Side-chain replacements in a minibinder against NADH-quinone oxidoreductase subunit C

The target is NADH-quinone oxidoreductase subunit C.

Target sequence: MYDPATALKGLDAVSEAHPENKALIALKSIATNAKFDREELTIVVPGESIIEATQAVKAAGYNFLEDVTCVDWYPSEPRFQVTYHILSHALKTRVRLHVLLDSASPSVNSIVPVWPSANFYEREIFDLFGIHFGGHPNMKRIMMPEDWQGHPLRKDYPVEGYR

Starting binder sequence: REERERERREALLEEIEEARELNRKFIREFARAEQLIEELEDGTDDSKEEIKKKEEKIDKILEESKEELWKELQEIIEELR

Each variant's structure and change in binding come from a model's prediction, not from measurement.

1. What does E2R, a charge reversal at the start of the binder's first helix, do to predicted binding?

Result: The variant scores level with the starting design, which remains the current lead. Neither Glu2 nor Arg2 makes a lasting contact with the target, which probably explains why the charge matters so little.

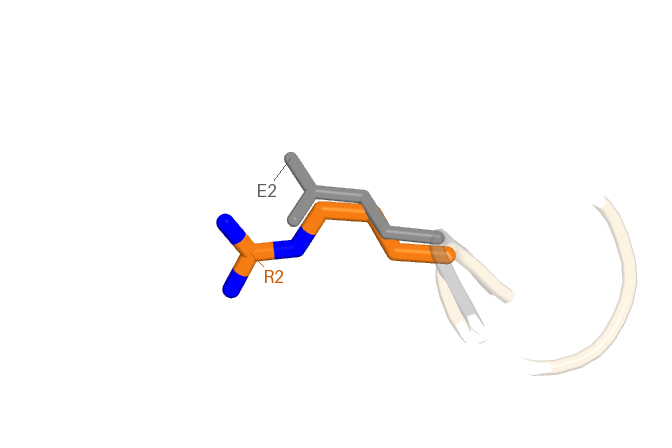
E2R, with the old side chain gray and the new one orange; target residues, blue in these close-ups, are too distant to appear here. Each close-up shows one of several predicted models, with close polar atoms joined by dashes; the discussion ignores those that don't recur across predictions.

2. How does the binder fare with Q35V, which puts a small branched side chain in the first helix?

Result: Predicted binding is essentially unchanged, and Gln35 stays. Glutamine hydrogen-bonds to the target's His89, whereas valine only grazes the target's Asn63 and Phe64. That hydrogen bond appears dispensable.

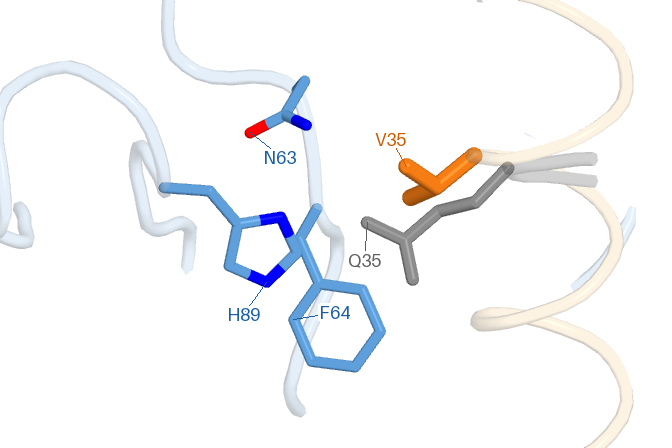
Q35V beside the target's Asn63, Phe64 and His89.

3. What follows from R9K, an exchange of positive side chains in the first helix?

Result: It scores about the same as the current lead and is not kept. Like arginine, Lys9 lies against the target's Val159. It also adds a hydrogen bond to the target backbone at Tyr157, with no evident benefit.

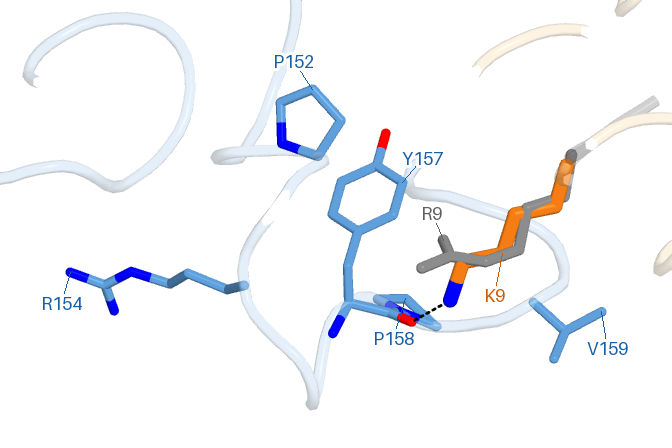
R9K with target residues including Tyr157 and Val159.

4. How does L12Q, which makes a nonpolar position in the first helix polar, compare with the current lead?

Result: The replacement is predicted to impair binding, so Leu12 stays. Both side chains rest against the target's Trp148, but an amide may suit that aromatic surface less well than leucine does. Elsewhere, binder Asn23 loses its hydrogen bond to the target backbone at Phe120, and new contacts from binder Arg9 apparently do not compensate.

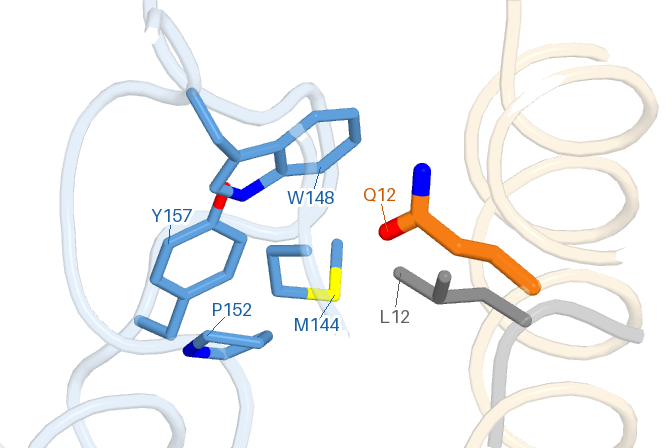
L12Q among the target's Met144, Trp148, Pro152 and Tyr157.

5. What happens when D59E lengthens an acidic side chain in the second helix by one carbon?

Result: This variant scores above the starting design and becomes the current lead. Neither Asp59 nor Glu59 touches the target consistently in these structures, so the contacts do not explain the gain.

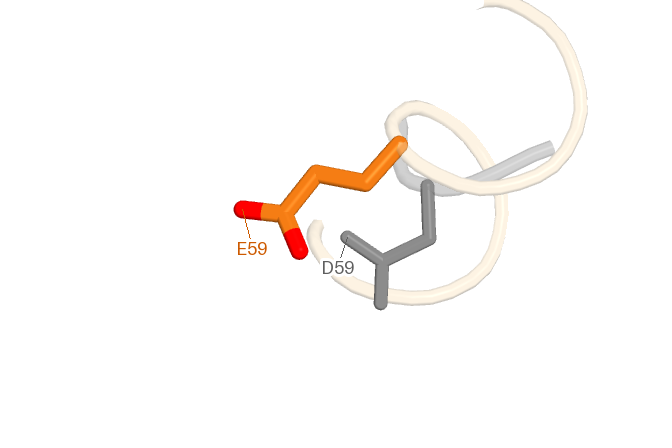
D59E, with the old binder overlaid on the new pose and no target residue near enough to show.

6. What is the effect of F30N, which trades an aromatic ring in the first helix for a small amide?

Result: Predicted binding holds steady, and the current lead keeps Phe30. The ring sits against the target's Pro116, Ser117 and Phe120, and asparagine maintains none of these contacts. Binder Gln74 meanwhile meets the target's Pro145, so either the ring contributes little or its loss is offset.

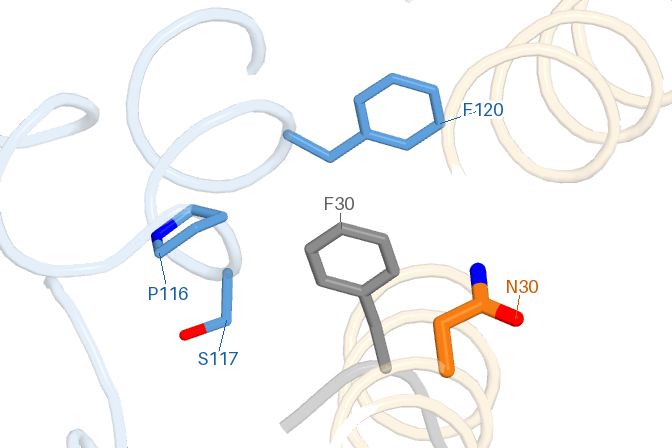
F30N near the target's Pro116, Ser117 and Phe120.

7. How does the binder respond to R9H, which places a shorter, mostly neutral side chain in the first helix?

Result: The variant scores on a par with the current lead, and Arg9 is retained. Histidine still touches the target's Val159, although binder Trp70 loses contact with the target's Ile142. Arginine, lysine and histidine all reach Val159, suggesting that this contact does not require arginine.

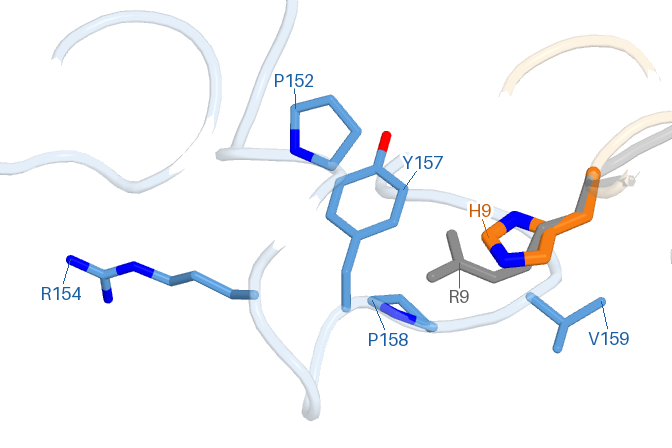
R9H with target residues including Arg154, Tyr157 and Val159.

8. What does F26L, a change from aromatic to aliphatic in the first helix, do?

Result: It is predicted to improve binding greatly, and it joins D59E in the current lead. Phe26 lies against the target's Phe120, while Leu26 has no persistent target contact, and the binder shifts its pose.

Binder Glu17 now touches the target's Leu153, and binder Arg24 both presses against the target's Glu124 and hydrogen-bonds to its backbone at Val68. Binder Arg8 no longer sits near the like-charged target Arg163. In exchange, binder Leu12 and Ala19 leave the target's Trp148 and Met143, respectively. The gain plausibly comes from this reseating, which the bulkier ring may have hindered.

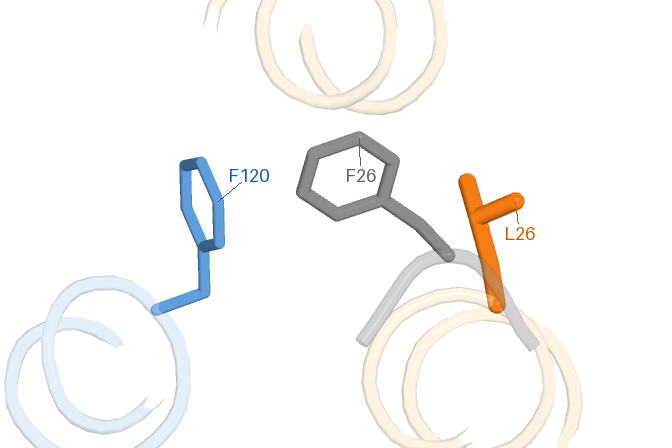
F26L next to the target's Phe120.

9. How does W70N, which removes a large ring system from the second helix, turn out?

Result: There is no appreciable change in predicted binding, and Trp70 stays. Tryptophan contacts the target's Pro145 and Trp148, whereas asparagine reaches only Pro145. The contact between the two tryptophans seems to add little.

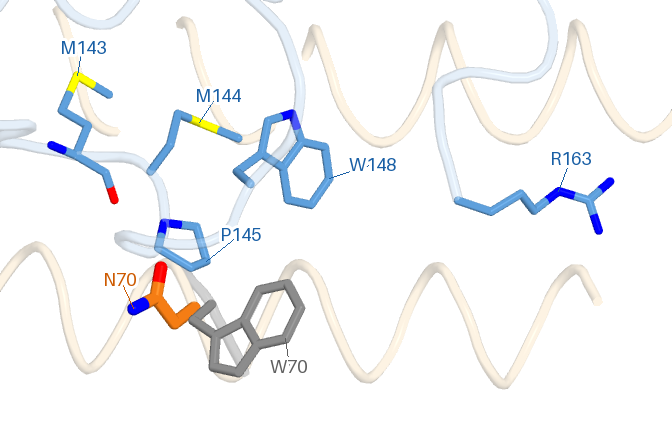
W70N with target residues including Pro145 and Trp148.

10. What comes of R20E, a charge reversal midway along the first helix?

Result: The variant scores far below the current lead and is dropped. Arg20 forms a salt bridge with the target's Glu124 while lying along its Leu128, Met143 and Leu153. Glu20 keeps much of that packing but sets a negative charge beside Glu124. Turning attraction into repulsion is the likely cause.

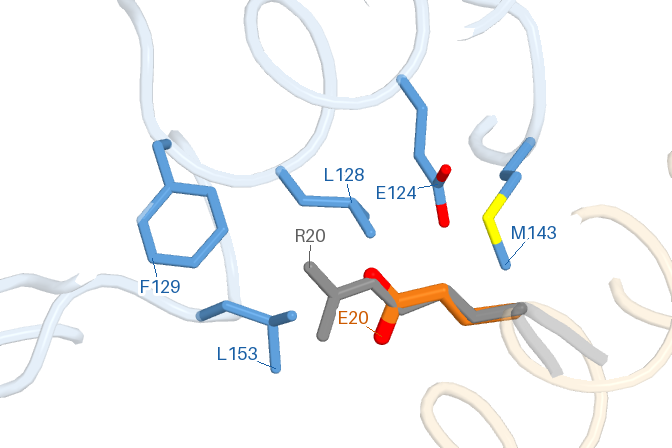
R20E among the target's Glu124, Leu128, Phe129, Met143 and Leu153.

11. With Leu26 in place, what does E59D, a return to the original second-helix residue, do?

Result: The reversion is predicted to impair binding, so Glu59 stays. In the current pose, Glu59 touches the target's Phe120 and forms a salt bridge with its Arg123, and Asp59 does both too. However, binder Glu17 loses the target's Leu153, and binder Arg28 loses a hydrogen bond to the target backbone at Glu66. The shorter acid may hold its partners only at a cost to the fit elsewhere.

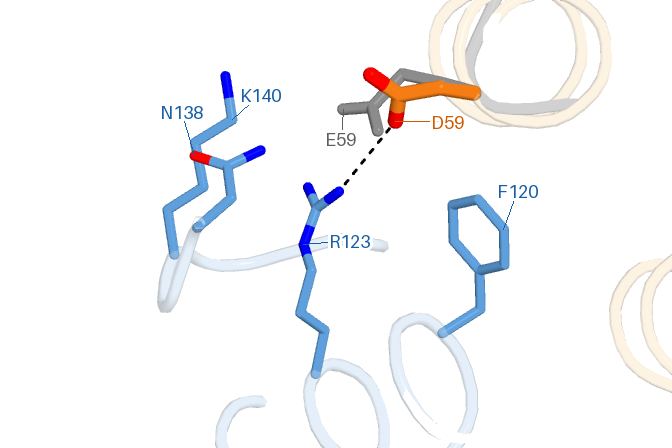
E59D beside the target's Phe120, Arg123, Asn138 and Lys140.

12. How does E55W, which swaps an acid in the second helix for a bulky aromatic residue, fare?

Result: It is predicted to impair binding severely and is not carried forward. Glu55 hydrogen-bonds to the target's Asn119 and rests against its Phe120, while tryptophan finds no stable partner on the target.

Several features of the pose before F26L also return: binder Leu12 and Ala19 regain their contacts, and binder Arg8 again approaches the target's Arg163. This suggests that Glu55 helps hold the newer arrangement, or that tryptophan cannot fit into it.

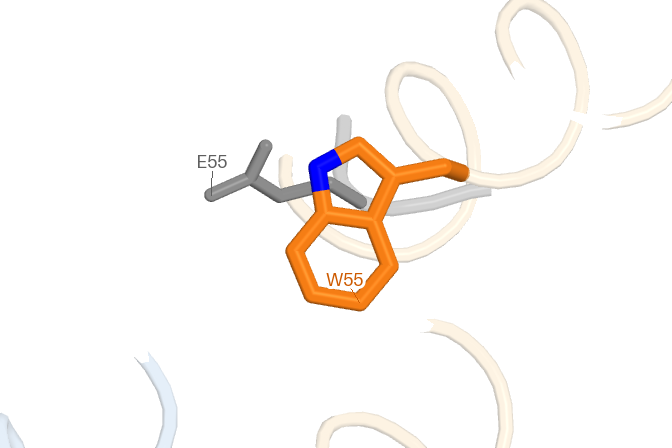
E55W, with the old binder overlaid on the new pose and no target residue within drawing range.

13. What happens when N23Y puts a larger, aromatic side chain in the first helix?

Result: This variant scores below the current lead, which keeps Asn23. Asparagine only brushes the target's Met143 in this pose. Tyrosine packs against the target's Ile142 and Met143 and hydrogen-bonds to the Ile142 backbone. These added contacts leave the drop unexplained.

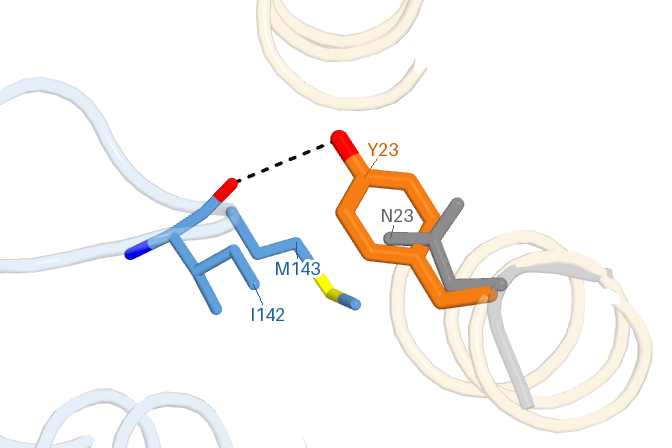
N23Y next to the target's Ile142 and Met143.

14. What does Q35V in the first helix do now that the binder carries F26L and D59E?

Result: It again leaves predicted binding about where it was, and it is not adopted. Both glutamine and valine lie against the target's Asn63 and Phe64, so either seems adequate. Binder Glu34 loses its packing against the target's Ser117 at no apparent cost.

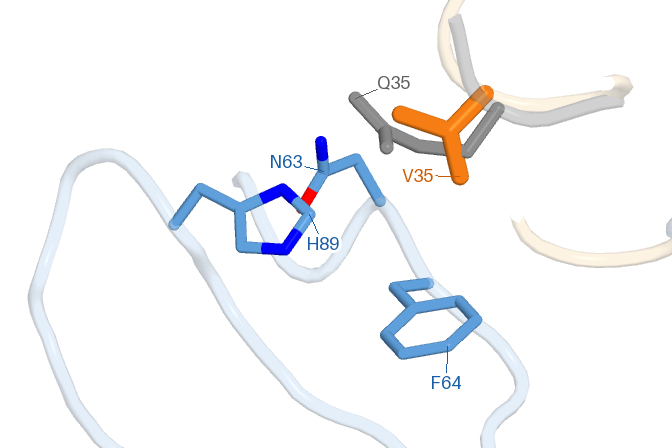
Q35V with the target's Asn63, Phe64 and His89.

15. What is the effect of E59I, which replaces a second-helix acid with a branched, nonpolar side chain?

Result: The variant scores below the current lead, and Glu59 is retained. Isoleucine cannot form the salt bridge to the target's Arg123, and it touches the target's Asn119 instead of Phe120. The pose shifts, restoring contacts at binder Leu12 and Ala19 while removing some at Glu17, Arg24 and Arg28. Glutamate's charge and length together probably support the current pose.

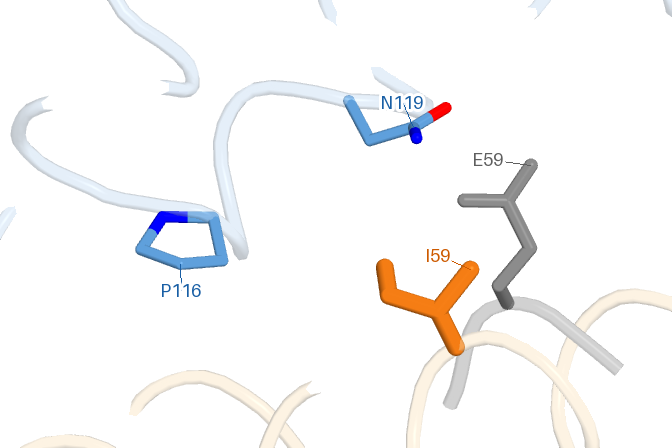
E59I near the target's Pro116 and Asn119, with the old binder overlaid on the new pose.

The best design overall carries F26L and D59E. It scores far above the starting design, and its interface is predicted with confidence.

Final binder sequence: REERERERREALLEEIEEARELNRKLIREFARAEQLIEELEDGTDDSKEEIKKKEEKIEKILEESKEELWKELQEIIEELR

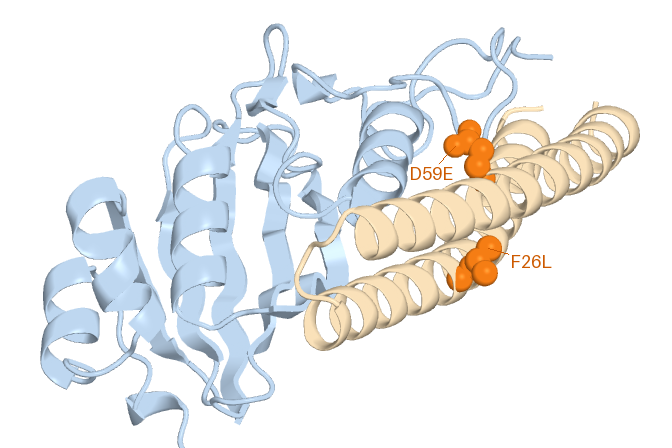
The whole final complex, with the target pale blue, the binder pale orange and the replaced side chains, Leu26 and Glu59, as orange spheres.

Against this target, the predictions favor a binder that engages with both helices and matches the local charges. On the first helix, Arg20 pairs with the target's Glu124, and an acid in its place is very costly. Binder Arg24 and Arg28 add salt bridges to the target's acidic patch of Asp67 and Glu124. Binder Ile16 covers the target's nonpolar Leu128, Met144 and Pro152, and Ile27 covers its Phe120 and Tyr121. The roles of these last four binder residues rest on the modelled structure alone.

On the second helix, the predictions favor glutamate at positions 55 and 59, facing the target's Asn119, Phe120 and Arg123. At binder position 26, they prefer leucine to phenylalanine, apparently for the pose it allows. Binder positions 2, 9, 30, 35 and 70 tolerate the replacements tried, although the first three were varied only before F26L.

The changes to avoid are an acid at binder position 20, tryptophan at 55, aspartate or isoleucine at 59, tyrosine at 23 and, at least in the starting pose, glutamine at 12. An added contact does not by itself improve predicted binding, so each side chain is best judged together with how the whole binder sits.